# Mutating a minibinder against the acetylase RimI

The binder covers a broad surface of ribosomal protein S18 acetylase RimI from Bacillaceae, spanning several helices, the adjoining strands and a loop near the C-terminus.

Target sequence: MINNNMITPFGKKDEDLHSVAGLYCKTFIGDNYTSMDFENTVENINKHTSYEGFKGLKAKDESGTLIGFSYGYTSLLDQFYREKLAAQLTDQQQIEWLSDCFEFVELAVDTNIRRMGVGRKLHDRLLSEIDHDTSVLTTSVENNPAINLYISKGWEVIKENAAVISMDDVQVIMGKRIYL

Starting binder, 75 residues: MAISAGGPGSYYAFLKRRFREYREEVERRLGERDPKDVLDAFVEEQKKKAVDDSSAELIDRFAPRMYEEMLEDLQ

Co-folded model of the target and the binder:
Amino acid sequence: MINNNMITPFGKKDEDLHSVAGLYCKTFIGDNYTSMDFENTVENINKHTSYEGFKGLKAKDESGTLIGFSYGYTSLLDQFYREKLAAQLTDQQQIEWLSDCFEFVELAVDTNIRRMGVGRKLHDRLLSEIDHDTSVLTTSVENNPAINLYISKGWEVIKENAAVISMDDVQVIMGKRIYL
Amino acid sequence: MAISAGGPGSYYAFLKRRFREYREEVERRLGERDPKDVLDAFVEEQKKKAVDDSSAELIDRFAPRMYEEMLEDLQ
Repeated sequence: MINNNMITPFGKKDEDLHSVAGLYCKTFIGDNYTSMDFENTVENINKHTSYEGFKGLKAKDESGTLIGFSYGYTSLLDQFYREKLAAQLTDQQQIEWLSDCFEFVELAVDTNIRRMGVGRKLHDRLLSEIDHDTSVLTTSVENNPAINLYISKGWEVIKENAAVISMDDVQVIMGKRIYL
Repeated sequence: MAISAGGPGSYYAFLKRRFREYREEVERRLGERDPKDVLDAFVEEQKKKAVDDSSAELIDRFAPRMYEEMLEDLQ
């Protein structure tokens, strides 16, 4: 069982950055990820840790092995992904969901331990540490386990078939209202 | 488990998976081809599916990394 003492802040210059990048690659790319995939991931995560409003958490088991992480940042008009999200939404939806918004960017858990509830704890703990009005995320339309988790946590579907970056990579855009 | 993915990094993972499928299909249908020609065709096709110019430019940023990966496969 993971308790709250095993979940700690993750951020810029974190000593576990490479472990987080490795878990990202294993989770999102696959066990056969390359050194180039890893270097790209390190670069990308490191960049995100410098974004305004960045909040990140890492989870370790009793032996000190990294088993999960989550992070996000404040959604700002000059960000690449904010522009793509806004393009998928009506003007009214942009006002409702993006005016004071935390982008819930990544949540990953080691596949060998997903039944331990680590993902739910990383989700709940991350959102407890923000003071934005809303949070927004995207996930593949094919990722039913993630969609079901987010629905169970009170996320609403804002748009089901969003071509956020590519017509070949169709996403669900979901939103959650954060209570102060 | 991959629950949420935003920004260019998640799109890179998508491109990697889609290119692997594309290479397998090309090899099945047409036999062995120059890997660079296969990647160039894939990149052109994916740029047509990008939602705008900045999204298409993102693919151009990833293409050199995918070429380098192919060189590693020759090792």

The binder's N-terminal loop runs along the target strand containing Leu107. Its first helix lies between target Tyr24 and Asp37 on one side and the target's Ile165–Asp169 loop on the other. Its second helix and the following turn also meet that loop, while its third helix reaches target Met36, Phe80 and Lys84.

All structures and outcomes here come from computation, and no affinity has been measured. Each step mutates the baseline, the best binder so far, and is compared with it.

## K48D

Binder Lys48, in the second helix, only grazes target Met167. K48D leaves predicted affinity about unchanged. Aspartate grazes the same residue, suggesting that this position is too peripheral for the charge reversal to matter. The mutation is not kept.

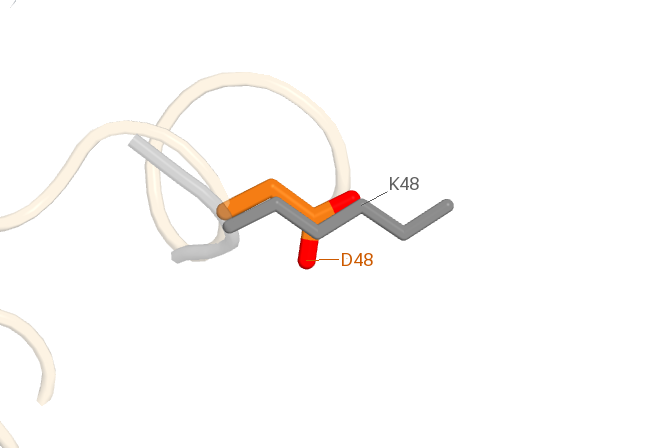
K48D, with no target residue near enough to draw; close-ups show old side chains in gray, new ones in orange and target residues in blue. In every panel, a dashed line is a polar contact in that particular model; only those that persist from model to model count as bonds in the text.

## F14H

Binder Phe14, in the first helix, rests against target Asp168 and Asp169. The F14H form is predicted to grip the target less tightly. Histidine keeps both contacts and adds a hydrogen bond to the Asp168 backbone, but binder Tyr12 loses target Asp37 and binder Gln46 loses its hydrogen bond to Asp168. These losses may outweigh the gain.

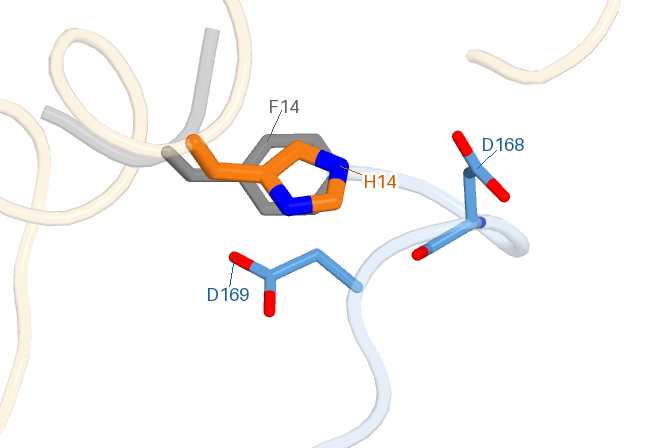
F14H beside target Asp168 and Asp169.

## K16I/K49R/S54I

Binder Lys16 forms a salt bridge with target Asp37, and binder Ser54 hydrogen-bonds to target Lys84. Binder Lys49 pairs backbones with target Met167 and forms a salt bridge with target Asp168. With K16I/K49R/S54I, the computed outcome is a large decline in binding. No reliable complex emerges. The isoleucines remove polar groups, but the responsible mutation cannot be identified.

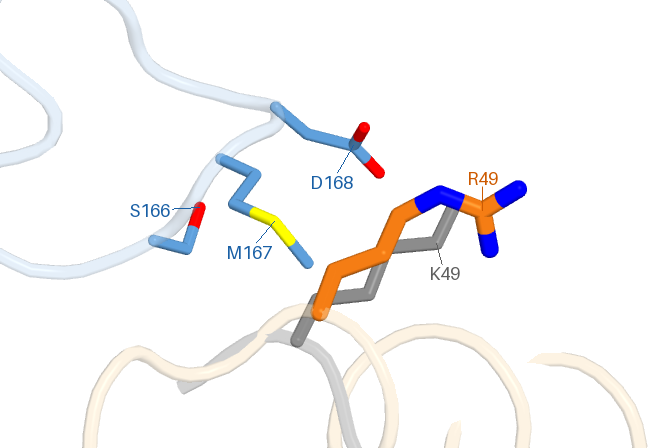
K49R beside target Ser166, Met167 and Asp168.

## D52Q

Binder Asp52, in the loop before the third helix, forms a salt bridge with target Lys84 while lying near the like-charged target Glu83. Given D52Q, the binder is expected to bind far worse. The model cannot place it with confidence. Attraction to Lys84 probably matters more than repulsion from Glu83, although aspartate may also shape the binder's loop.

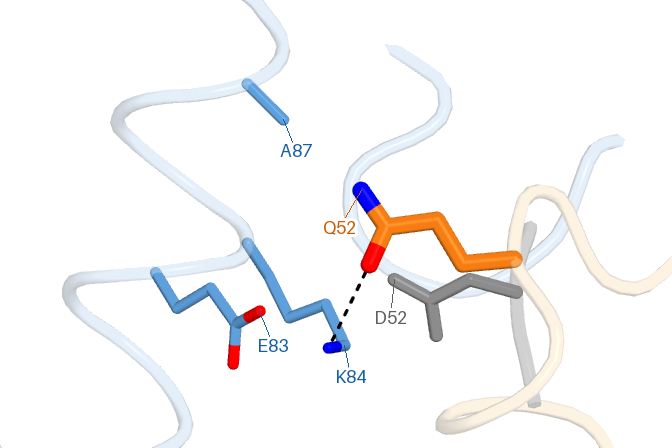
D52Q with target Glu83, Lys84 and Ala87.

## G9M

Binder Gly9, early in the first helix, makes only marginal contact with target Tyr24 and Asn44. The takeaway for G9M is that predicted binding improves. Methionine nestles against target Tyr24, Thr41, Asn44, Ile45 and Glu106, and its backbone hydrogen-bonds to Tyr24. The flexible, nonpolar side chain appears to fill space that glycine leaves empty, and it may also steady the helix. G9M enters the baseline.

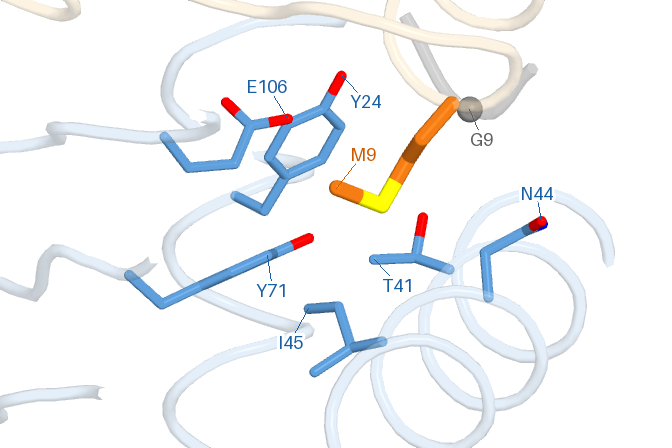
G9M among target Tyr24, Thr41, Asn44, Ile45, Tyr71 and Glu106.

## G6S/M9S/Y12F

Binder Gly6 pairs backbones with target Val105, and binder Met9 occupies the pocket just described. Binder Tyr12 contacts target Ile29, Asp37 and Asn40, hydrogen-bonding to Asp37. Scoring places G6S/M9S/Y12F below the baseline.

Ser6 gains hydrogen bonds to target Thr138, but Ser9 scarcely reaches the pocket walls and Phe12 only brushes Asn40. The lost packing and missing tyrosine hydroxyl are both plausible causes.

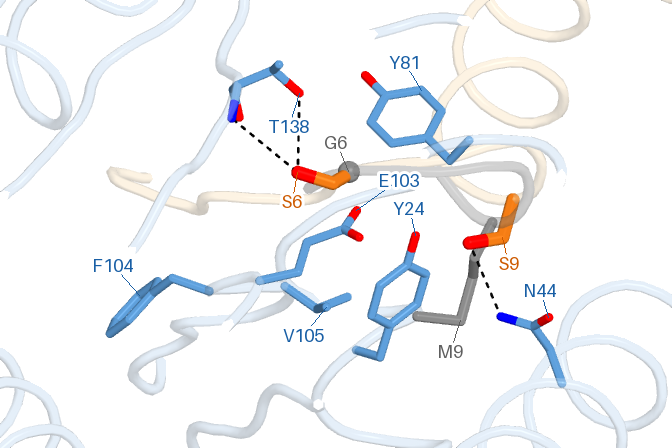
M9S and G6S near target Tyr24, Asn44, Val105 and Thr138.

## K49N/S55F/E69W

Binder Lys49 engages target Met167 and Asp168, and binder Ser55 lies against target Ile165. Binder Glu69 contacts target Thr34 and Met36, near the like-charged target Asp37. K49N/S55F/E69W sharply lowers predicted affinity, leaving no dependable binding mode. A lost salt bridge or crowding by either aromatic ring could be responsible.

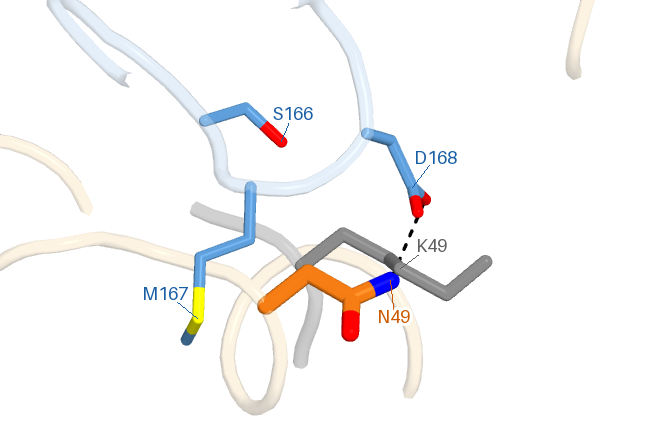
K49N beside target Ser166, Met167 and Asp168.

## Y12W/L58A/E69Y

Binder Tyr12 hydrogen-bonds to target Asp37, binder Leu58 sits against target Phe80 and Ile165, and binder Glu69 meets target Thr34 and Met36. The Y12W/L58A/E69Y form is modelled as holding the target far less tightly. Its placement is uncertain. Tryptophan lacks the hydroxyl and alanine offers less hydrophobic surface, but the three effects cannot be separated.

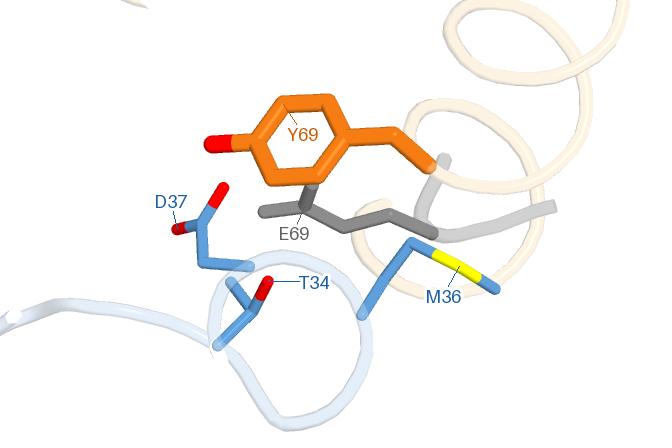
E69Y near target Thr34, Met36 and Asp37.

## Y12H

Binder Tyr12, which spans target Ile29, Asp37 and Asn40, is now changed alone. For Y12H, the predicted outcome is a decline in binding. Histidine only skims Asp37 and Asn40, and binder Met9 loses contact with target Thr41. Although histidine can donate a hydrogen bond, it is probably too short to make this one.

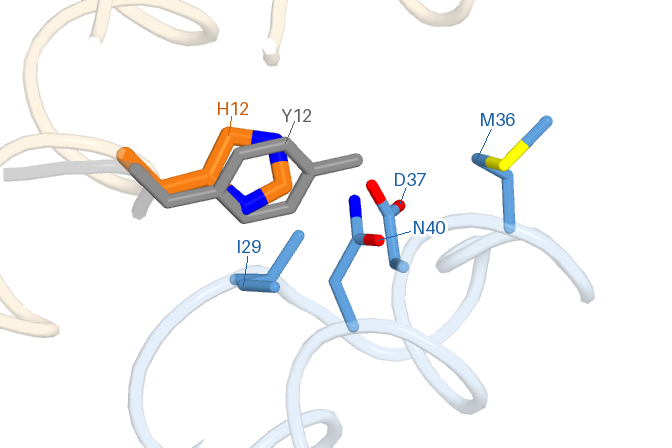
Y12H with target Ile29, Met36, Asp37 and Asn40.

## K16F

Binder Lys16, a helical turn beyond Tyr12, forms a salt bridge with target Asp37. With K16F, the binder is expected to bind about as well as before. Phenylalanine settles against target Met36. Binder Tyr12 loses its hydrogen bond to Asp37, but binder Arg20 takes over the salt bridge and hydrogen-bonds to target Thr34, which may compensate. The baseline retains lysine.

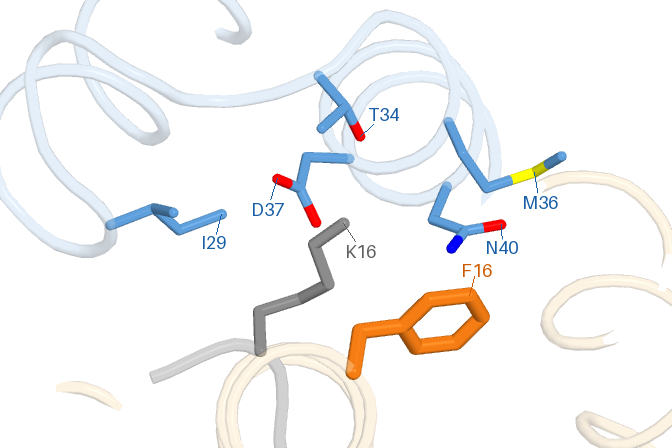
K16F near target Ile29, Thr34, Met36, Asp37 and Asn40.

## K16E/A50I/E68M

Binder Lys16 pairs with target Asp37, binder Ala50 lightly touches target Ile165 and Ser166, and binder Glu68 rests on target Met36. Under K16E/A50I/E68M, computed binding deteriorates greatly.

Glu16 puts a negative charge against Asp37, and binder Tyr12 loses its contacts with Asp37 and target Ile29. Ile50 remains peripheral, and Met68 finds no steady partner. Repulsion is a likely contributor, though it is not tested alone.

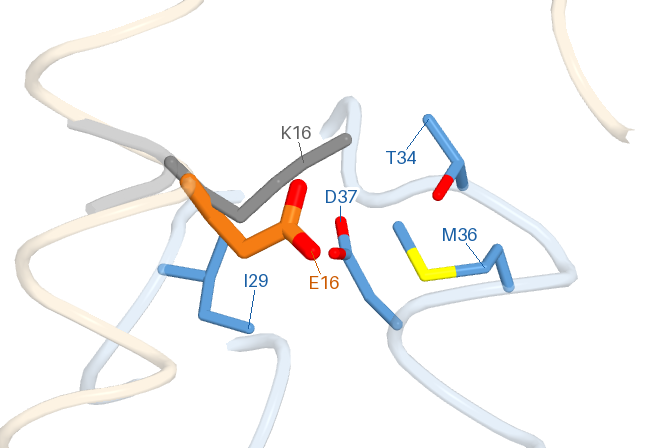
K16E near target Ile29, Thr34, Met36 and Asp37.

## Y12M

Binder Tyr12 offers a ring and a hydroxyl to the patch formed by target Ile29, Asp37 and Asn40. Y12M ranks below the baseline in predicted binding. Methionine retains only a glancing contact with Asn40. Together with the histidine result, this suggests that the site favors both reach and a hydrogen-bond donor.

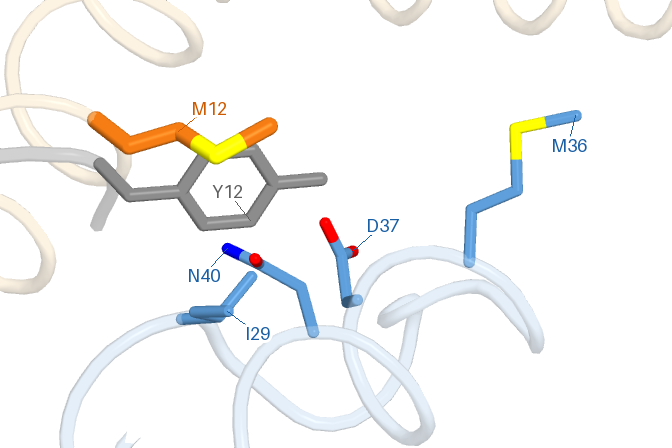
Y12M with target Ile29, Met36, Asp37 and Asn40.

## R18L

Binder Arg18, in the first helix, lies against target Asp168 and forms a salt bridge with it. R18L greatly lowers predicted affinity, and no convincing complex is obtained. Leucine cannot pair with a carboxylate, so the result suggests that positive charge here helps anchor the target's acidic loop.

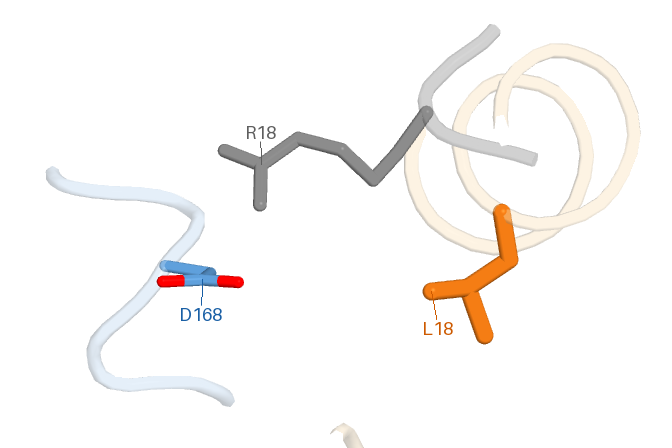
R18L beside target Asp168, with the variant overlaid on the earlier design's pose.

## Y11F/R18K/D52V

Binder Tyr11 contacts target Ile165 and Ser166, while binder Arg18 and Asp52 form salt bridges with target Asp168 and Lys84, respectively. The Y11F/R18K/D52V form has a much weaker predicted grip, with no well-defined position on the target. Losing Asp52 could suffice, as D52Q suggests, so the two conservative mutations cannot be judged.

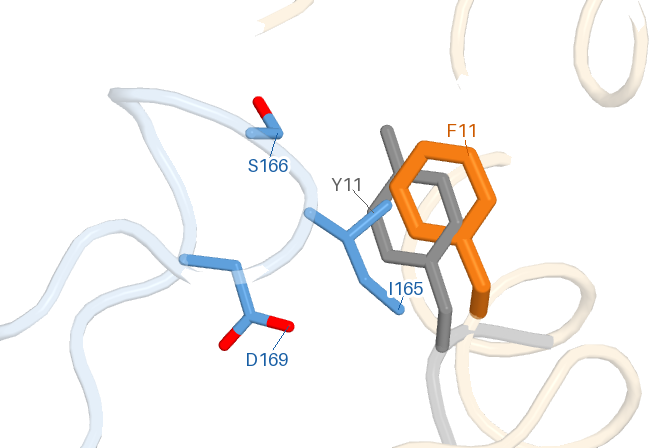
Y11F beside target Ile165, Ser166 and Asp169.

## A2Y/A5S/E69Q

In the binder's N-terminal loop, Ala2 contacts target Thr27 and Phe28, while Ala5 makes little contact with target Val105, Glu106 and Thr138. Binder Glu69 lies on target Thr34 and Met36, near target Asp37. For A2Y/A5S/E69Q, the modelled outcome is an improvement in binding.

Tyr2 keeps the Thr27 contact. Ser5 hydrogen-bonds to target Tyr24 and Glu106 and touches Phe28, while Gln69 stays on Thr34 without repelling Asp37. The added hydrogen bonds and reduced repulsion may both help, but no mutation can be credited individually. All three enter the baseline.

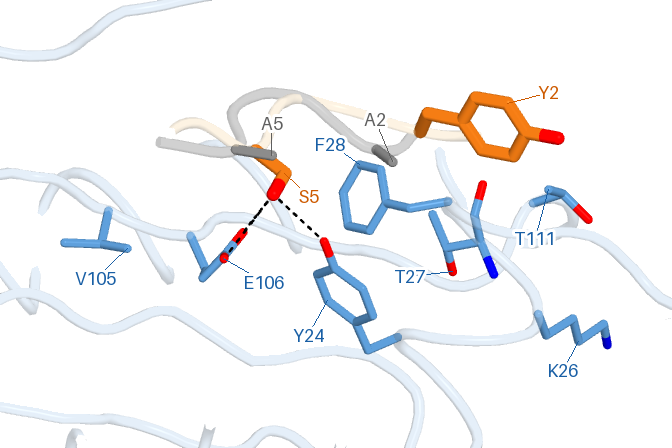
A5S and A2Y near target Tyr24, Thr27, Phe28 and Glu106.

## L58I

Binder Leu58, in the third helix, bridges target Phe80 and Ile165. Given L58I, the binder is expected to bind worse. Isoleucine keeps Phe80 but loses Ile165, and binder Pro8 shifts from Phe80 to target Tyr81. Since the two side chains are equal in size, branching nearer the backbone probably spoils the fit.

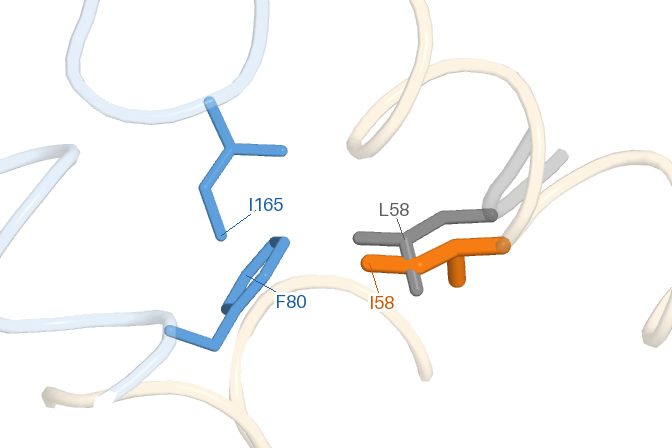
L58I with target Phe80 and Ile165.

## M1N/F14W/R65F

Binder Met1 now only brushes target Val109, Thr111 and Arg114. Binder Phe14 contacts target Asp168 and Asp169, and binder Arg65 contacts target Met36 and Asn40. With M1N/F14W/R65F, predicted binding holds roughly steady. Asn1 remains peripheral, and Trp14 and Phe65 keep their predecessors' partners. Preserved packing may explain this tolerance, although opposing effects could cancel. The mutations are not kept.

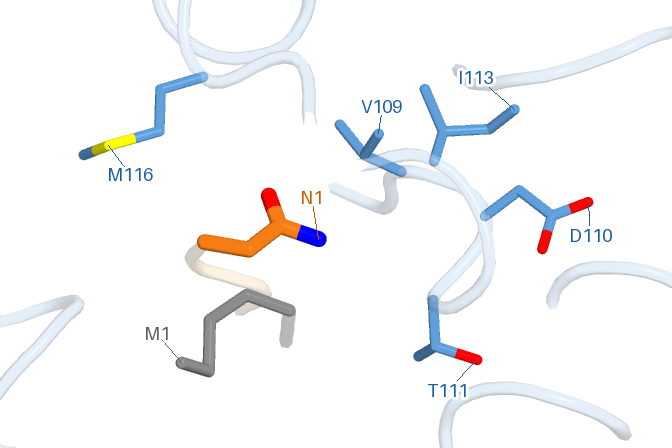
M1N near target Val109, Thr111 and Ile113, with the old binder overlaid on the new pose.

## Y11L/D52P/E68I

Binder Tyr11 lies along target Ile165, Ser166 and Asp169, binder Asp52 pairs with target Lys84, and binder Glu68 touches target Met36. Scoring places Y11L/D52P/E68I far below the baseline, without a trustworthy model of the complex. The Lys84 salt bridge is again removed, though proline's rigidity or either other mutation may contribute.

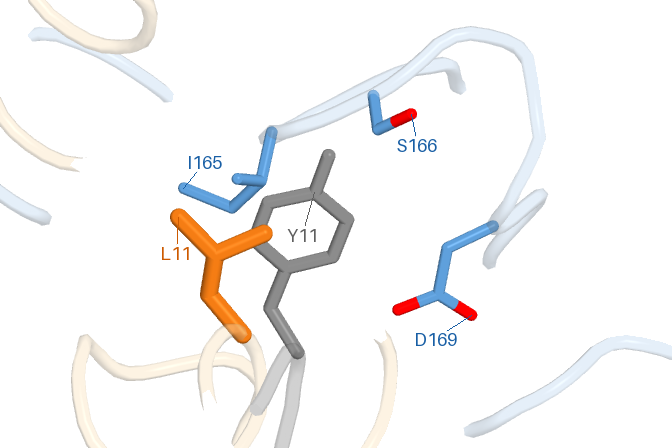
Y11L beside target Ile165, Ser166 and Asp169.

## The resulting binder

The best design carries A2Y/A5S/G9M/E69Q. Its interface is modelled with confidence, and its predicted binding is far better than that of the starting binder.

Final sequence: MYISSGGPMSYYAFLKRRFREYREEVERRLGERDPKDVLDAFVEEQKKKAVDDSSAELIDRFAPRMYEQMLEDLQ

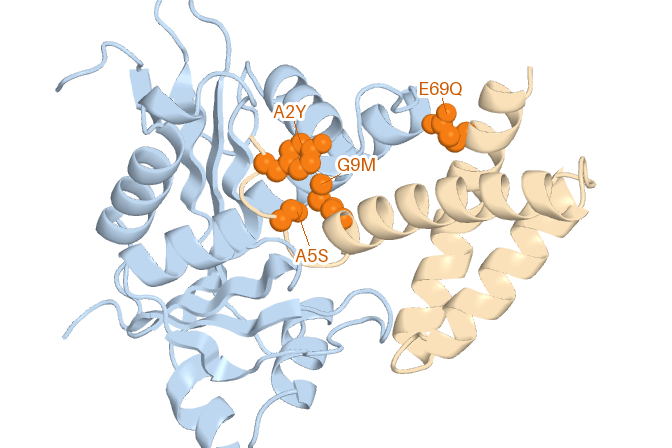
The final complex, with the target in pale blue, the binder in pale orange and side chains that differ from the start as orange spheres.

## What the target wants

The predictions favor two charged anchors on the binder: Arg18 against target Asp168, and Asp52 against target Lys84. A neutral replacement at either is enough to lose a confident complex.

They also favor closely fitted side chains. Binder position 9 benefits from methionine beside target Tyr24, Asn44 and Ile45. Position 12 prefers tyrosine, which reaches target Asp37, over histidine or methionine. Position 58 prefers leucine to isoleucine between target Phe80 and Ile165. At position 14, phenylalanine beats histidine, and tryptophan is tolerated in combination. Tyr2, Ser5 and Gln69 are favored as a set.

Backbone hydrogen bonds from binder Ser4, Gly6, Lys49 and Val51 to target Leu107, Val105, Met167 and Ile165, respectively, complete the modelled interface, though their importance is not tested separately. Binder position 48 tolerates aspartate, and position 16 tolerates phenylalanine, perhaps because binder Arg20 steps in.

The predictions argue against neutralizing either anchor or leaving the pocket at position 9 empty and, more tentatively, against placing negative charge beside target Asp37.